# Side chains at the interface of a PilZ domain minibinder

The starting design was a 79-residue minibinder that paired one strand with a strand of its target and laid a helix over a neighbouring hydrophobic patch. The target was a PilZ domain-containing protein from an unclassified Janthinobacterium. All structures and binding effects here were computed, not measured in a laboratory.

Target sequence: MQSQFYCTSIQDYGNQRLAIVRGAVSAGAVFPGMTLCMGLGDQVDVTFPISAVLDAGELLLDCDDQEGVDMLLAFAVAHEYLAIQA

Starting binder: NRRLKFRVDRVPARFRKKDGSFVEATLPFRLEAEEDENGNIEVRLEASEEEVERIYEEFGISEEELEELIRRRLERYLQ

Co-folded model of the target and the binder:
């Protein structure tokens, strides 16, 4: 089962590992341990583990290190629906 | 607004099979991306010939196609 998240912004969390994704769940449910998917066309997604879901519905993504955070920020588009998978 | 630049040694990804399901593939390759002074995005994947061949055989996607998909994604935010 696949959930969906409407992303409105993405920000470097500031600890050289995490990023914070703001927006709202638009379908299904989202829990820590699920994976945020960013599409590269129809066949390939780049994936980021969700380490936490915050009280305002924000997602903390584990990007491994600062280069991973920089990659996420480079791929991210505000106002996009993103798939979330278990 | 800064000029884009990153270098990631491993890119976690998933690939869609013909039946619509995904297979996770932690690709053991290095992805490098950099915006040049003219605003063009340069993308390079460094993977072994074995990994490139496997991805092509299993999913029908070449290294050049993957680089193009990555570049197109990155260009959405610059233009």

Binder P12, R14 and R16 made backbone hydrogen bonds with target T47, D45 and Q43. The binder's first strand met the target helix carrying E67, M71 and A74, while its second helix covered target L40 and F75. Every swap below was in the binder.

## The paired strand and the second helix

F15K replaced a ring that rested on target V44, and was predicted to weaken binding. The lysine only grazed target Q43, and binder R14 lost its salt bridge to target D45. A charged side chain was probably poor cover for the valine.

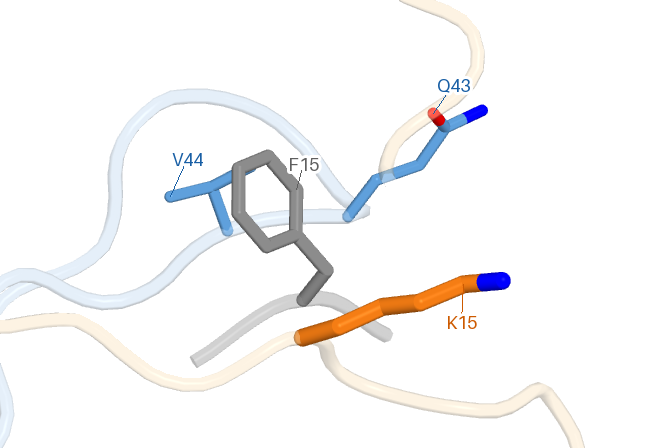
F15K beside target Q43 and V44, with the old side chain gray, the new one orange and target residues blue. Throughout, dashed lines are the polar contacts of just the one model drawn; the text counts only contacts that most of the models share.

The next mutant combined F6L and R73H. F6 had touched target D70, M71 and A74. R73 had lain against target L40 and F75, hydrogen-bonded to the G39 and F75 backbones, and paired with E80. The mutant came out behind the starting design in the prediction. Leucine lost target A74, and histidine lost target G39 and E80, so either shorter side chain could have been responsible.

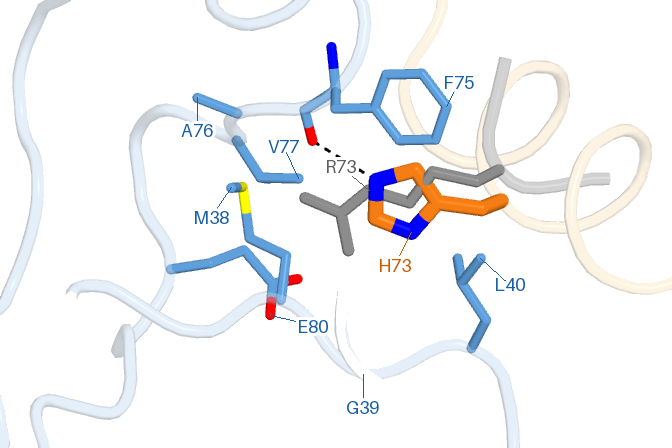
R73H among target G39, L40, F75 and E80.

Y77A removed a tyrosine that lay along target A74 through V77 and hydrogen-bonded to the backbone there. It was predicted to strengthen binding and became part of the parent sequence. Alanine touched only target F75, while binder R73 gained target M38 and binder R7 formed a salt bridge with target E67. Removing the ring may have let its neighbours settle better, a reminder that a residue with many contacts can still be dispensable.

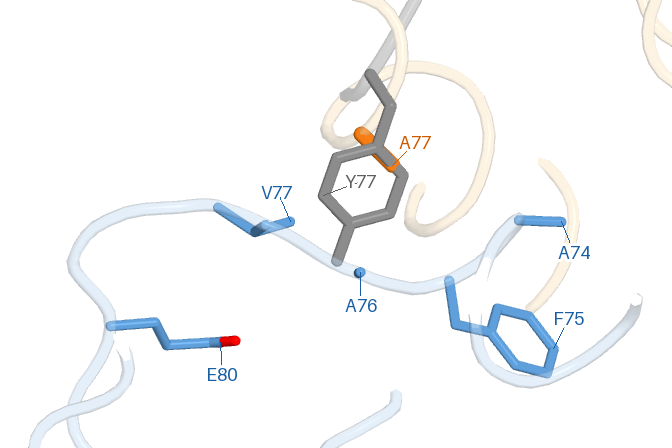
Y77A beside target A74, F75, A76 and V77.

V11A and R73L were then made together. V11 had contacted target V46 and M71, and R73 had spanned target M38, G39, L40, F75, V77 and E80. The pair was predicted to be severely damaging, and no reliable bound arrangement emerged. Leucine cannot make arginine's polar bonds and alanine fills less space than valine, so both may have contributed.

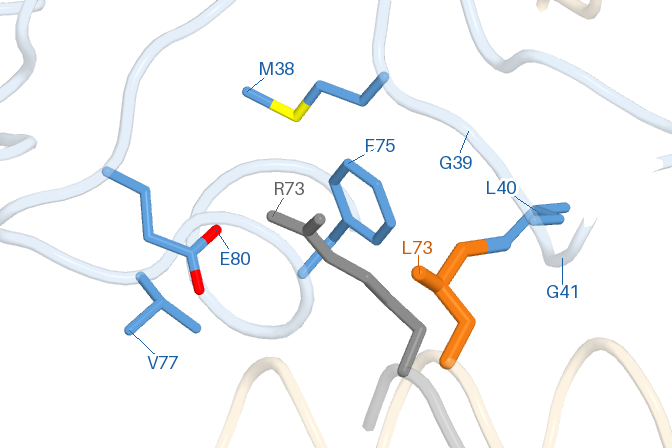
R73L near target M38, G39, L40, F75 and E80.

## Polar contacts along the sheet

R7K and E24I changed the binder's salt bridge to target E67 and its hydrogen bond to target Q85, respectively. Together they were predicted to be tolerated, without a gain, and the parent sequence stayed. Each new side chain merely brushed its partner, suggesting that neither bond contributed much.

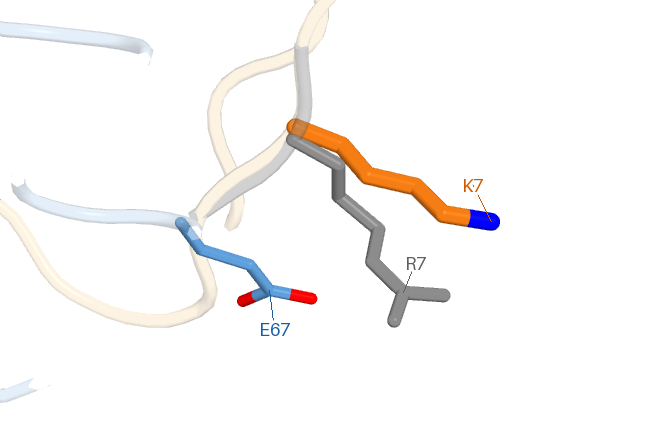
R7K, from the double mutant, beside target E67.

R7K alone, again at the salt bridge to target E67, left predicted binding about level. Lysine made only glancing contact with the glutamate. Exposed ion pairs compete with water, which may explain the indifference.

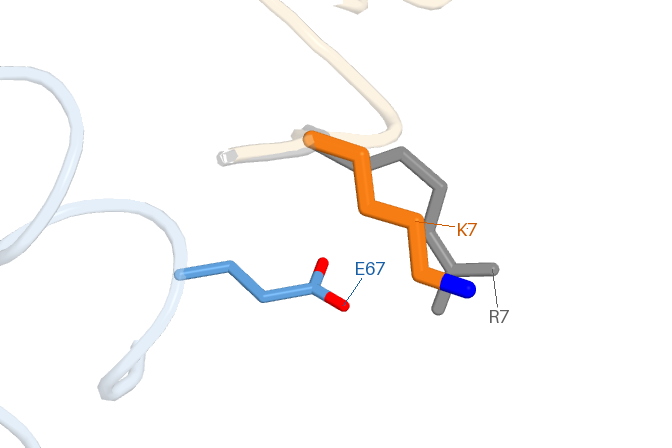
The single swap R7K beside target E67.

E24I alone removed the group that hydrogen-bonded to target Q85. The prediction hardly moved. Isoleucine scarcely reached that glutamine, and the single mutants together argued against a gain and a loss having cancelled in the pair.

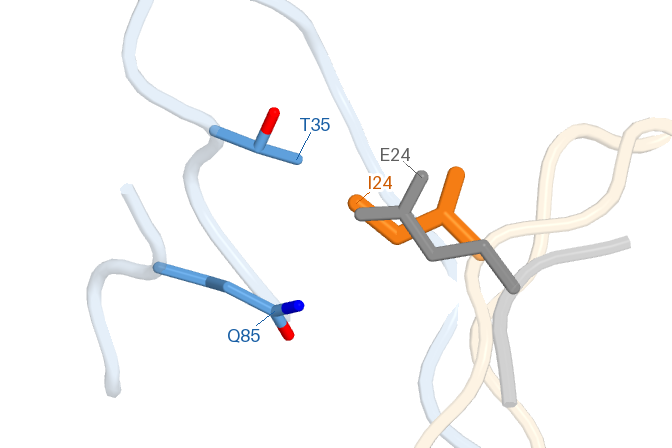
E24I near target T35 and Q85.

## Around target L40, V44 and F75

F22L altered a ring that only skimmed target D45, and R73Q altered the arginine linking target G39, L40, F75 and E80. This mutant was predicted to bind far worse and could not be placed on the target with confidence. Given F22's marginal contact, losing arginine's reach and charge seemed the likelier cause, though that swap was not isolated.

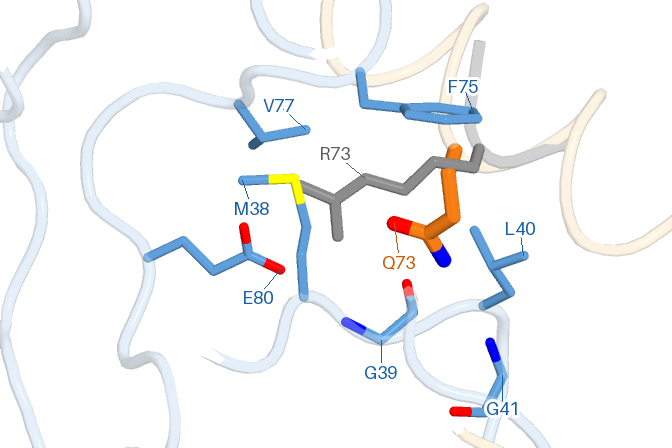
R73Q, laid onto the earlier design's pose, near target G39, L40, F75 and E80.

R16N came with I61E. R16 had lain against target Q43 and paired with its backbone, while I61 had lightly touched target Q43 and V44. The swaps were predicted to destabilize the complex. Asparagine kept the pairing and hydrogen-bonded to target D45, but binder R14 lost its salt bridge to that aspartate. The new glutamate sat against target V44. Either the rearranged bonds or a charge beside valine could have been costly.

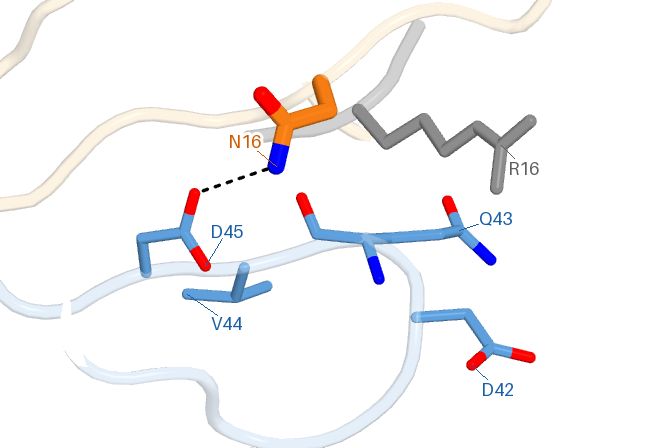
R16N alongside target D42, Q43, V44 and D45.

E24A and L74V shortened a residue bonded to target Q85 and another resting on target A74 and F75. Predicted binding was essentially unchanged, and neither was kept. Alanine made no lasting contact, valine retained target F75, and binder L66 slipped off target V44. This part of the interface apparently allowed some trimming.

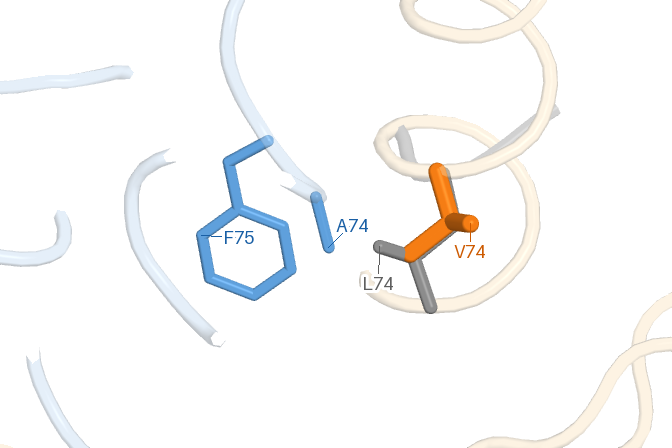
L74V facing target A74 and F75.

L66H and R73H put histidines in place of the leucine on target V44 and the arginine reaching across target L40 and F75 to E80. The mutant fell far behind in the prediction, with no dependable binding geometry. The drop exceeded that of the earlier R73H mutant, perhaps because a polar ring near target V44 added a penalty, although the parent sequence also differed.

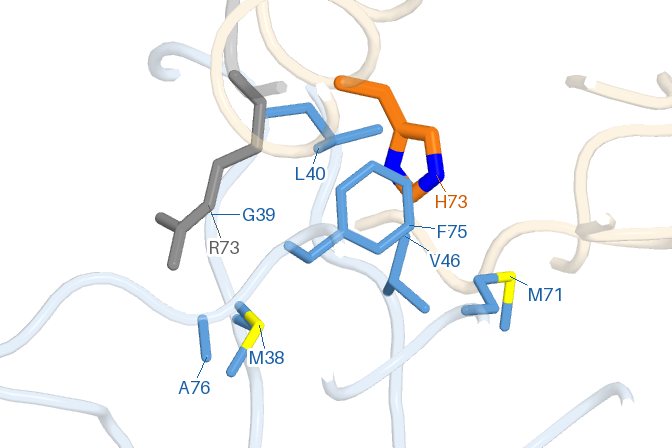
R73H, superimposed on the earlier design's pose, near target M38, G39, L40 and F75.

A13M was paired with E63L. A13 had made a backbone hydrogen bond to target T47, and E63 had no persistent contact. The combination was predicted to be advantageous, and both swaps joined Y77A in the parent sequence. Methionine reached target V44, while L63 stayed off the target and binder R7 lost its salt bridge. Extra hydrophobic cover on the valine was a plausible reason, but an effect of L63 on the binder's helix could not be excluded.

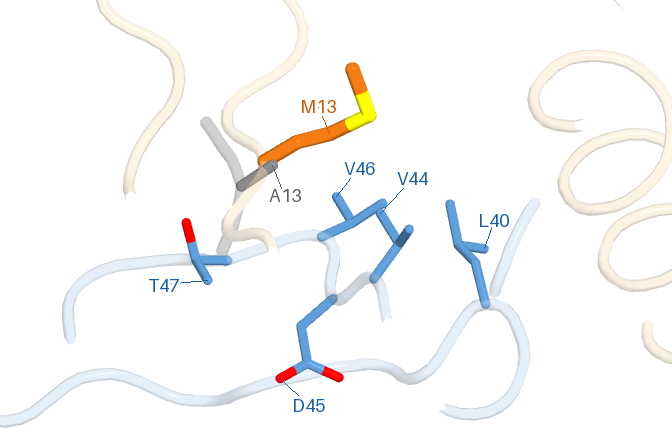
A13M near target L40, V44, V46 and T47.

## The rim of the interface

R76L replaced an arginine that touched target V77 and formed a salt bridge with target E80. It was predicted to be neutral and was not adopted. Leucine kept the valine contact, and binder R7 regained its bridge to target E67. The charge at binder position 76 therefore looked optional.

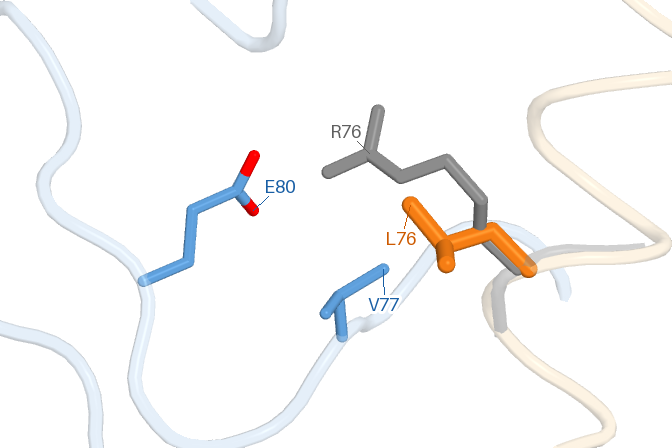
R76L beside target V77 and E80.

D36T changed a residue with no stable target contact, and F59Y changed one whose backbone hydrogen-bonded to target Q43. Together they were predicted to weaken binding. Neither new residue held onto the target, and binder I61 also lost target Q43, although binder R10 gained a salt bridge to target D64. The added hydroxyl may have displaced that part of the binder, or D36T may have affected the fold.

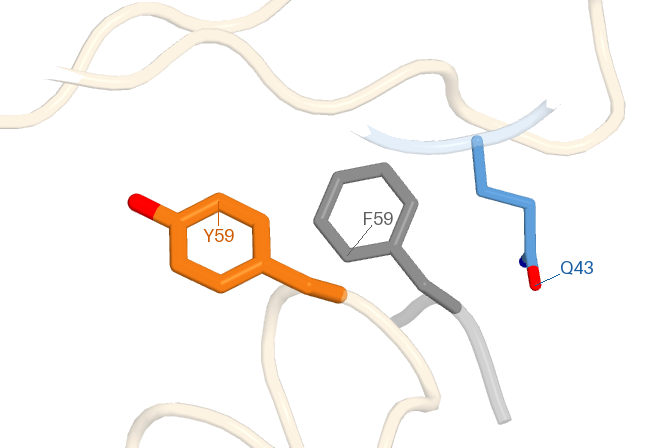
F59Y near target Q43.

R7K was tried again in this parent sequence, where the arginine only grazed target E67. The mutant came out level in the prediction and was not kept. Lysine did form the salt bridge this time, further suggesting that the bridge mattered little.

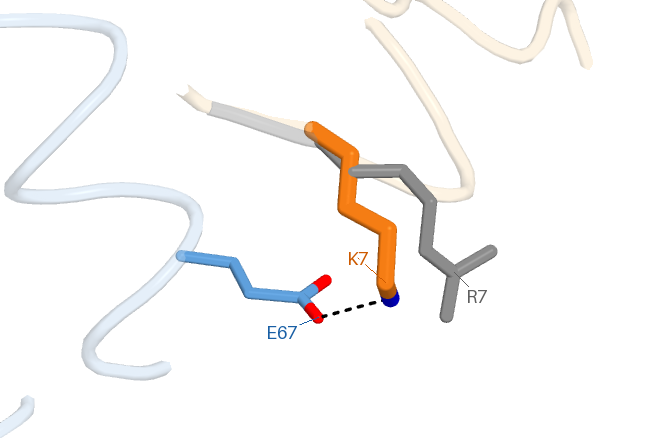
R7K and target E67 in the background containing A13M.

R2N and K5L changed residues that had no sustained contact with the target. They were predicted to be tolerated, without benefit. Neither replacement engaged the target, and the small packing shifts elsewhere apparently had little net effect.

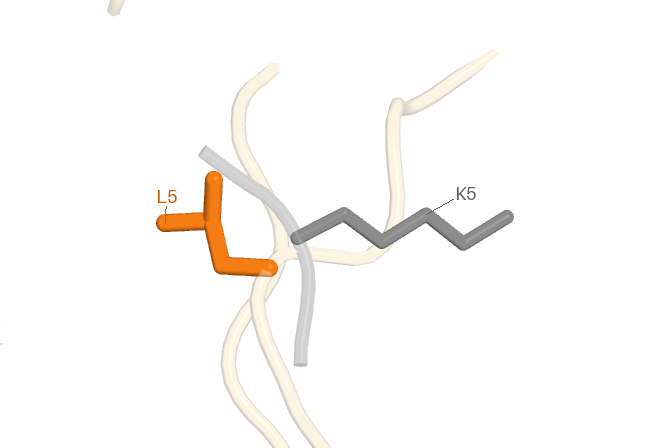
K5L, with no target residue close enough to draw.

## The interface as a whole

The best design carried A13M, E63L and Y77A. It was predicted to bind far better than the start, with a confidently modelled interface.

Best binder: NRRLKFRVDRVPMRFRKKDGSFVEATLPFRLEAEEDENGNIEVRLEASEEEVERIYEEFGISLEELEELIRRRLERALQ

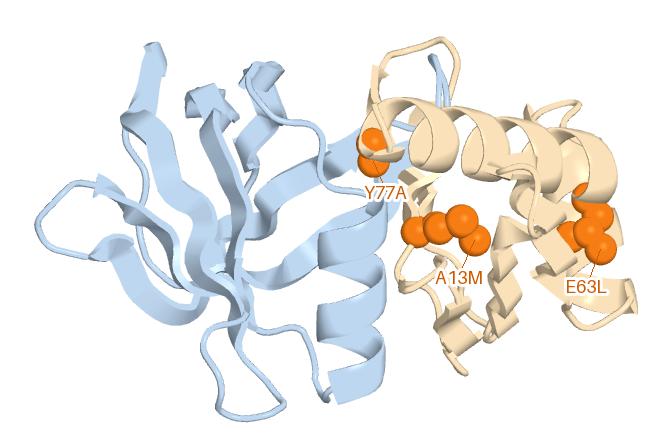
The whole complex, with the target pale blue, the binder pale orange, and the side chains of A13M, E63L and Y77A as orange spheres.

The predictions favored a binder that kept its backbone pairing at P12, R14 and R16 and surrounded target V44 with nonpolar side chains at M13, F15 and L66. Hydrophobic binder residues F6, V8 and V11 covered target M71, while L69, I70 and L74 covered the patch at target L40 and F75. Alanine was preferred to tyrosine at binder position 77. Arginine appeared to suit position 73, where its long stem could pack while its tip reached the target backbone and E80. Every mutant lacking it was predicted to bind worse, though each carried another swap.

Binder positions 2, 5, 7, 24 and 76 accepted the replacements tried. The predictions argued against putting charged or polar groups on target V44 or shortening binder R73 and, less certainly, against disturbing binder F59 beside target Q43.